Fitting a nanobody to an Anaeromyxobacter immunity repressor

How does a binder grip a surface where small nonpolar side chains lie among charged ones? Alanines offer little area to bury, while arginines and acidic residues are costly to strip of water without a polar partner. A largely helical site on the immunity repressor protein of Anaeromyxobacter poses this problem. Every structure and outcome here is computed, and none comes from an experiment.

Target: MATKTKTQRDPRREELRRLGERVREHRRGRGMTQEALAEALDLSVAYVSLIERGGRNPPYTTVVAIARALGIPATRIVAED

Starting nanobody: QVQLVETGGGLVQAGGSLRLSCVASGGTLSPILMGWFRQAPGKERDFVAGIIIRNGSTYYQDSVKGRFTISRDNAKNTVYLQMNSLKPEDTAVYYCKANLRVSSYGVDVEDVWGRGTLVTVSS

Here is the predicted structure of the unmutated complex.
């Protein structure tokens, strides 16, 4: 192989983007602002924004806390379906 | 240990109104979020309305906007849900929820749920 395949170098960006999209969709479905979610989690608004855009890899405990603040099972955030 | 008690449920005709109350008592932790969820027969528990305690900002499920109003009395650790223009599809057990910050750890929040109050809206 002349190089490693590009797919081996790219997988985390797509996963983080999809996770962020699901967070945003559930937050928006409740009419909740990023500021409200950040306040509930004691996070900065900037960090919430980065998560939603796929710009951060949040730890599992942060994902669970997001789900709790939104009042949904964590599987609604982490699962593709 | 914080406990939540809902009151105000009952039977009401379509088009009518009810006001639910949720009183938080016990413990020393103050909630950062409070809100209402509901569970209709055979369905999952679903979000209705929420309020951020520090600044009073409110947010609602789309199906209740303009009909339901969440409000608070911080002096009594009480939130209210004023439900107007009730429809049969609003029939559910309504649950109060509070998110309490564990003071030392930021992202560590505790969820507390009430036992629920039944709202039945007849045609």
């Amino acid at each position: 192989m002349a190089t490693k395949t590009k797919t081996q170098r790219d997988p985390r960006r797509e996963e983080l983007r999809r996770l962020g999209e699901r967070v945003r969709e559930h937050r928006r479905g409740r009419g909740m602002t990023q500021e409200a979610l950040a306040e509930a989690l004691d996070l900065s608004v900037a960090y919430v924004s980065l998560i939603e855009r796929g710009g951060r890899n949040p730890p599992y405990t942060t994902v669970v806390a997001i789900a709790r603040a939104l009042g949904i099972p964590a599987t609604r955030i982490v699962a593709e379906d | 240990q914080v406990q939540l008690v809902e009151t105000g449920g009952g039977l009401v005709q379509a088009g009518g109104s009810l006001r639910l109350s949720c009183v938080a008592s016990g413990g020393t932790l103050s909630p950062i979020l409070m809100g209402w969820f509901r569970q209709a027969p055979g369905k999952e528990r679903d979000f209705v309305a929420g309020i951020i305690i520090r600044n009073g900002s409110t947010y609602y499920q789309d199906s209740v906007k303009g009909r339901f109003t969440i409000s608070r009395d911080n002096a009594k650790n009480t939130v209210y849900l004023q439900m107007n223009s009730l429809k049969p599809e609003d029939t559910a057990v309504y649950y109060c929820k509070a998110n309490l910050r564990v003071s030392s750890y930021g992202v560590d929040v505790e969820d507390v749920w009430g036992r629920g109050t039944l709202v039945t809206v007849s045609s």

Numbering is sequential along each chain, not an antibody scheme. Each step makes one or two swaps in the current lead, the best binder so far.

Step 1. After D111R, does the binder hold the target more or less avidly?

Prediction: Far less avidly, it seems. Asp111 in the binder's CDR3 loop rests against target Arg68, whereas the variant has no reliable placement. Repulsion between the two arginines is a likely cause. The starting design stays.

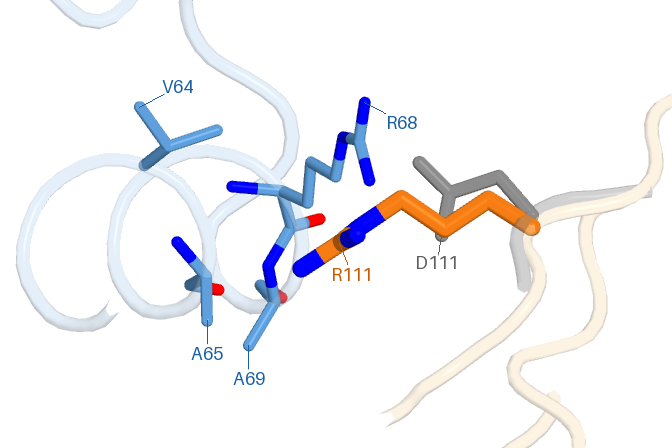
D111R overlaid on the earlier pose near target Arg68, with the old side chain gray, the new one orange and target residues blue. Only one of the repeated predictions is pictured each time, with dashes for its possible hydrogen bonds; the text follows the consensus of the predictions, so the two can differ.

Step 2. Is N99F favourable or unfavourable for binding?

Prediction: Neither; it looks neutral and is not kept. Asn99 in CDR3 grazes target Arg68 and Ala69, while Phe99 meets target Met32 in a shifted pose. The binder gains contacts with target Gly31 and Glu35 but loses others, including its Glu44 salt bridge to target Arg76. Gains and losses may cancel.

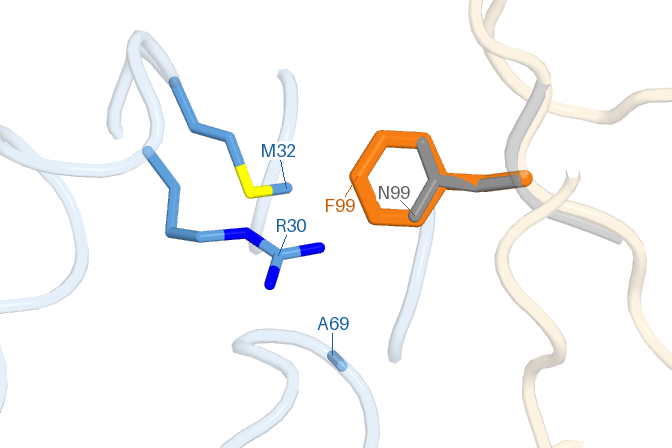
N99F near target Arg30, Met32 and Ala69, with the old binder overlaid on the new pose.

Step 3. Which binds more tightly, the N99G variant or the current lead?

Prediction: The current lead, by far. Glycine removes the side chain that brushes target Arg68 and Ala69, and no convincing complex forms. Such light contacts hardly explain the loss; a cavity or a floppier CDR3 might.

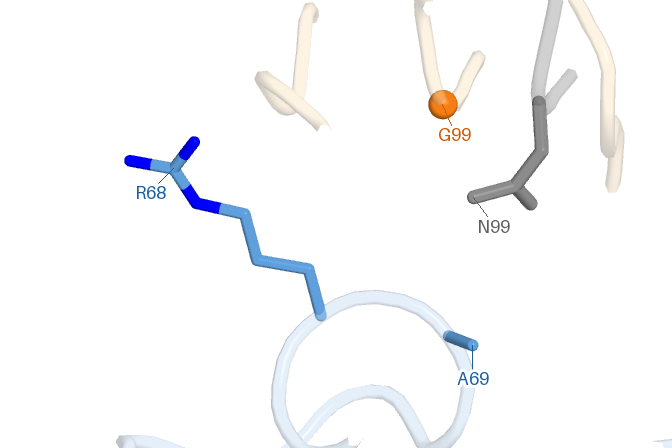
N99G beside target Arg68 and Ala69.

Step 4. Would I32E with G106A hurt the binder's grip?

Prediction: Yes, severely, leaving its position uncertain. Ile32 in CDR1 covers target Ala40, and Gly106 in CDR3 skims target Leu41. A carboxylate is a poor partner for alanine's methyl group, and replacing glycine could strain the loop, so either swap may be responsible.

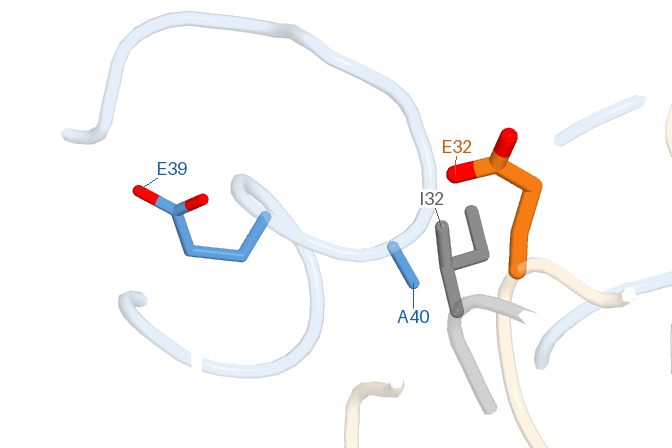
I32E beside target Glu39 and Ala40.

Step 5. After R101Y and D111Y, is binding more or less avid?

Prediction: Much less avid, apparently. In CDR3, Arg101 lightly touches target Asp42 and Asp111 lies against target Arg68. With two tyrosines, no dependable pose emerges. Each swap trades a complementary charge for a bulky ring, and their effects cannot be separated.

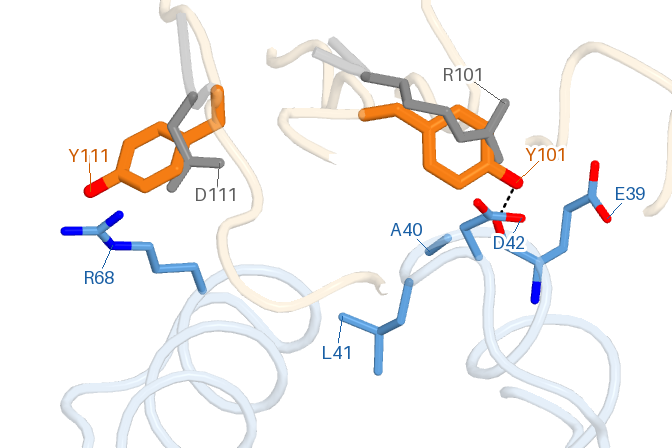
R101Y and D111Y near target Glu39, Ala40, Leu41, Asp42 and Arg68.

Step 6. Is L33N favourable or unfavourable for binding?

Prediction: Unfavourable. Leu33 in CDR1 sits against target Ala40, and the asparagine variant cannot be placed with confidence. The two side chains are similar in size, which suggests that a polar amide is unwelcome on this nonpolar patch.

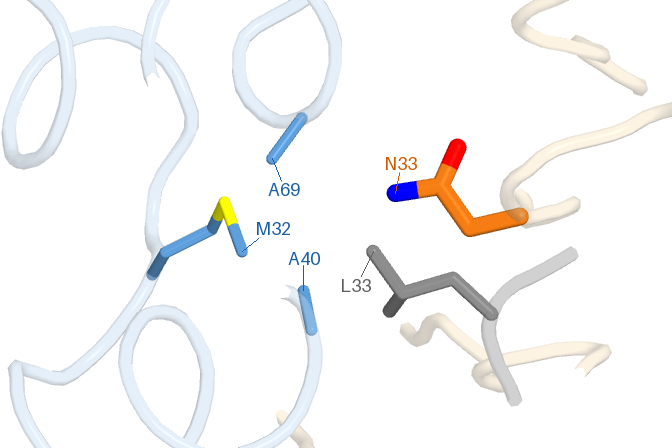
L33N near target Met32, Ala40 and Ala69.

Step 7. Compare the variant carrying K97F and V109Q with the current lead: which binds more tightly?

Prediction: The current lead, by a wide margin. In CDR3, Lys97 hydrogen-bonds to the backbone of target Arg68, a residue that Val109 just reaches. The variant finds no clear placement. Phenylalanine cannot donate that bond and glutamine adds polarity, either of which could matter.

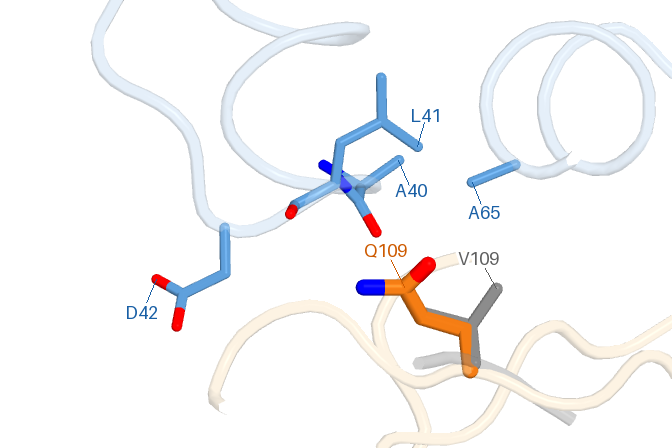
V109Q overlaid on the earlier pose near target Ala40, Leu41, Asp42 and Ala65.

Step 8. Would I52Y with R101Q weaken the binder's hold?

Prediction: Yes, greatly. Ile52 in CDR2 contacts target Ala36, and binder Arg101 grazes target Asp42; the variant's contacts are uncertain. Tyrosine may crowd the helix, or glutamine may give up a useful positive charge. The starting design remains the current lead.

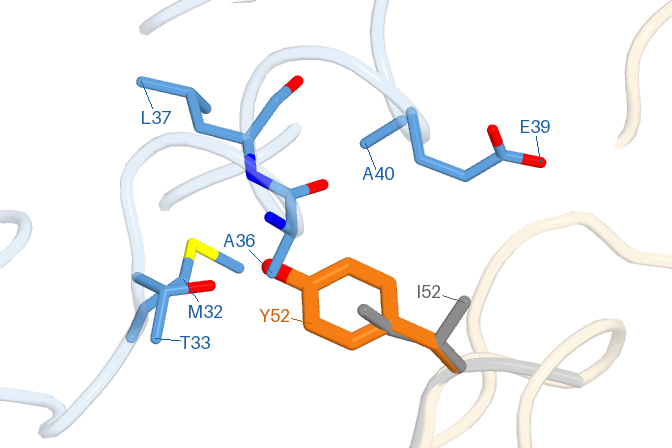
I52Y overlaid on the earlier pose near target Met32, Ala36, Glu39 and Ala40.

Step 9. After N99L and D111S, does the nanobody bind more or less avidly?

Prediction: More avidly, it seems, and both swaps carry forward. Leu99 nestles against target Arg68 and Ala69, which Asn99 only brushes. Ser111 retains little of the aspartate's contact with Arg68, and binder Leu33 eases away from target Ala40. Leucine plausibly suits the alanine methyl and the arginine's hydrocarbon stem, though neither swap is tested alone. An acid at binder position 111 is evidently dispensable in this combination.

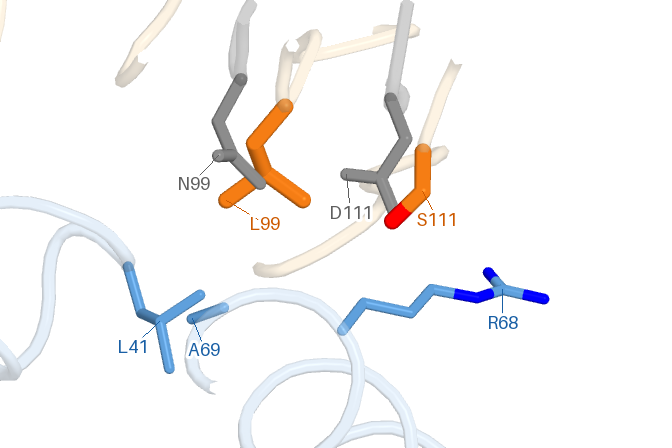
N99L and D111S beside target Leu41, Arg68 and Ala69.

Step 10. Is I52L favourable or unfavourable for binding?

Prediction: Favourable, so it joins the current lead. Just before this swap, binder Ile52 only skims target Ala36, Glu39 and Ala40; Leu52 fits closely against all three. Leucine has the same size but branches farther from the backbone, so the gain probably comes from a better match to the helix's shape.

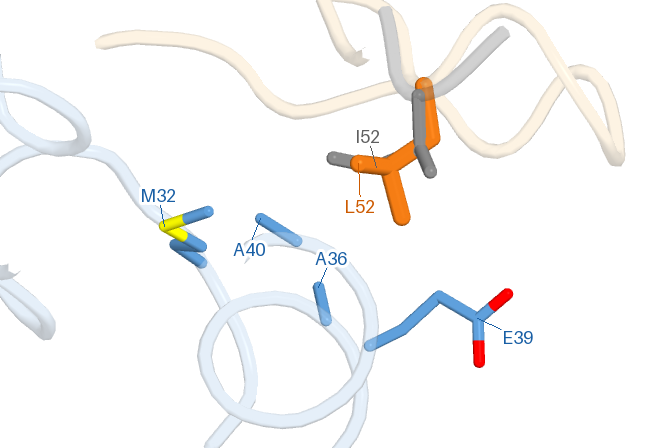
I52L near target Met32, Ala36, Glu39 and Ala40.

Step 11. Which binds more tightly, the current lead or its variant with R54M and E110D?

Prediction: The current lead, by far. Arg54 in CDR2 forms a salt bridge with target Glu39, while Glu110 in CDR3 has marginal contact with target Arg68. The variant lacks a trustworthy pose. Losing the bridge to uncharged methionine is the simpler explanation, but the shorter acid may contribute.

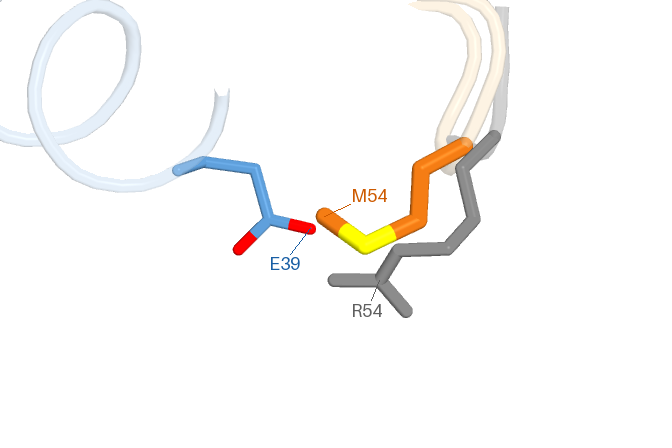
R54M overlaid on the earlier pose beside target Glu39.

Step 12. Would R101G hurt the binder's grip?

Prediction: Yes, badly. In the current lead, Arg101 hydrogen-bonds to the backbone of target Ala40; with glycine, the binder has no well-defined seat. This lone swap shows that the position matters, perhaps through that bond, attraction to nearby target acids or restraint of the loop.

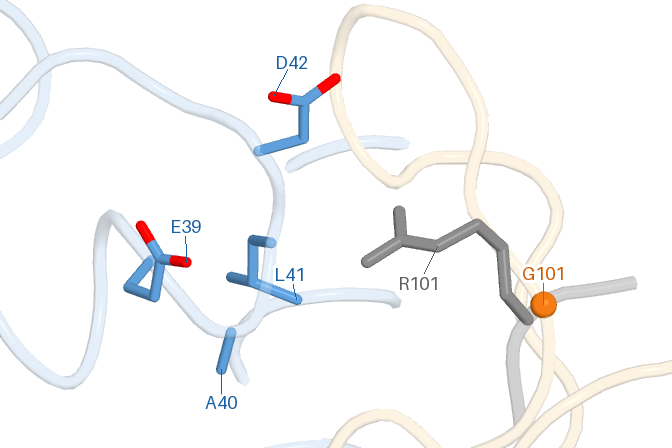
R101G near target Glu39, Ala40, Leu41 and Asp42.

Step 13. After L33F and Y59V, is binding more or less avid?

Prediction: Far less avid, it appears, with no credible pose. Binder Leu33 lightly touches target Met32, Ala40 and Ala69, while Tyr59 in CDR2 lies against target Arg30 and Met32. Valine cannot offer those long side chains a broad aromatic face, and phenylalanine may overfill the leucine's space. Either could account for the loss.

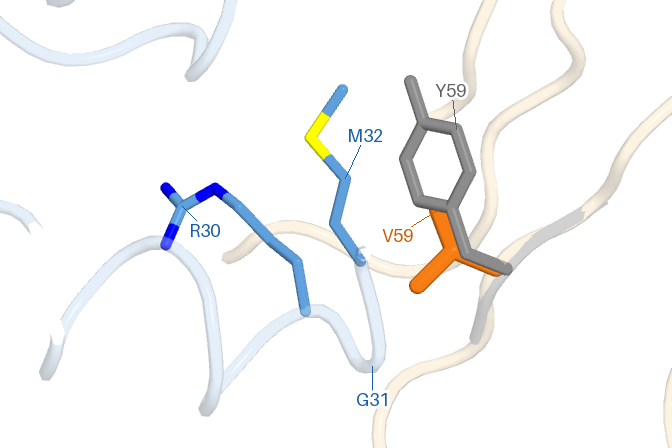
Y59V overlaid on the earlier pose near target Arg30, Gly31 and Met32.

Step 14. Is L52F with N55S favourable or unfavourable for binding?

Prediction: Strongly unfavourable. Phe52 keeps the leucine's contacts with target Ala36 and Ala40 but loses Glu39. Asn55 in CDR2 grazes that glutamate, whereas Ser55 finds no lasting partner. Binder Val107 also parts from target Leu43. The ring may seat the binder poorly, although the pair leaves this unproven.

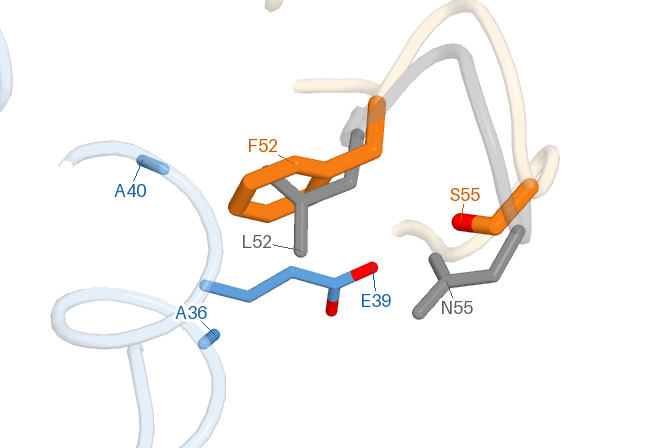
L52F and N55S beside target Ala36, Glu39 and Ala40.

Step 15. Compare the I32H variant with the current lead: which binds more tightly?

Prediction: The current lead, by a large margin. Binder Ile32 covers target Ala40, but His32 makes no consistent contact. The pose moves, breaking hydrogen bonds from binder Tyr60 and Arg101 to the backbones of target Arg30 and Ala40, respectively. A polar ring seems ill suited to this small nonpolar spot.

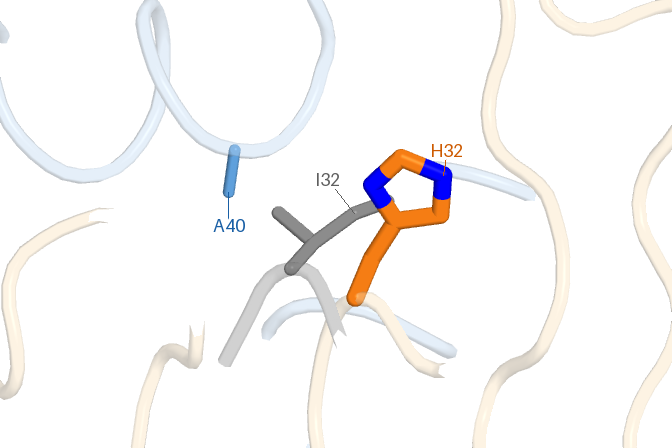
I32H beside target Ala40.

Step 16. Would I32V with N55S weaken the binder's hold?

Prediction: No, it would improve it, and both swaps are kept. Val32 preserves the isoleucine's contact with target Ala40. Where Asn55 only brushes target Glu39, Ser55 hydrogen-bonds to it, partly through backbone atoms, and binder Leu33 settles against target Ala69. The same serine makes no such bonds in step 14, so its value probably depends on its neighbours. The smaller valine might allow a closer approach, but neither swap earns sole credit.

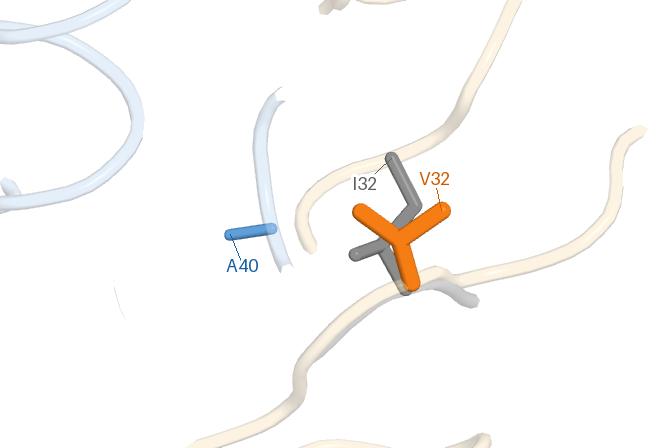
I32V beside target Ala40.

Step 17. After R101E and G106S, does the nanobody bind more or less avidly?

Prediction: Much less avidly, it seems. Binder Arg101 bonds to the backbone of target Ala40, and binder Gly106 skims target Ala40, Leu41 and Asp42. The variant cannot be reliably positioned. Glutamate may be repelled by target Glu39 and Asp42, and serine may crowd the loop.

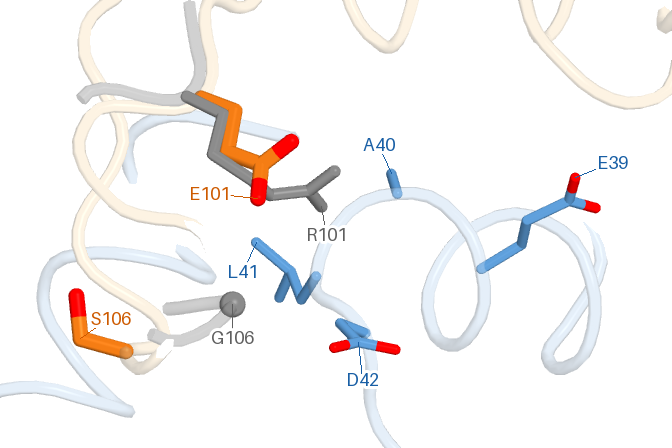
R101E and G106S near target Glu39, Ala40, Leu41 and Asp42.

The best design overall comes from step 16 and carries I32V, I52L, N55S, N99L and D111S. It is predicted to bind far better than the start, with a confidently modelled interface.

Final nanobody: QVQLVETGGGLVQAGGSLRLSCVASGGTLSPVLMGWFRQAPGKERDFVAGILIRSGSTYYQDSVKGRFTISRDNAKNTVYLQMNSLKPEDTAVYYCKALLRVSSYGVDVESVWGRGTLVTVSS

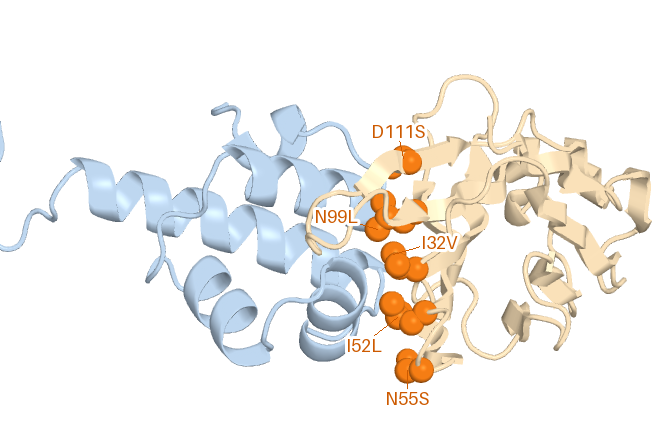
The whole final complex, with the target pale blue, the binder pale orange and side chains that differ from the start as orange spheres.

What does this target want from a binder? The predictions favour aliphatic side chains over its alanines: Val32 on target Ala40, Leu52 on Ala36 and Ala40, and Leu33 and Leu99 on Ala69. Binder Val107 and Val109 extend this cover around target Ala65. Aromatic rings suit other spots, with binder Phe47 and Tyr59 against target Arg30 and binder Phe37 against target Gly71.

They also favour matched polar partners: binder Lys97 and Arg101 for the backbones of target Arg68 and Ala40, binder Ser55 for target Glu39, and binder Glu44 for target Arg76. Binder Arg54 seems worth retaining, although its salt bridge is not among the final design's main contacts.

The predictions argue against glycine at binder positions 99 and 101, arginine at 111, and polar replacements at 32 and 33. Rings at 33 and 52, and loss of the ring at 59, also look risky, though that evidence comes only from paired swaps.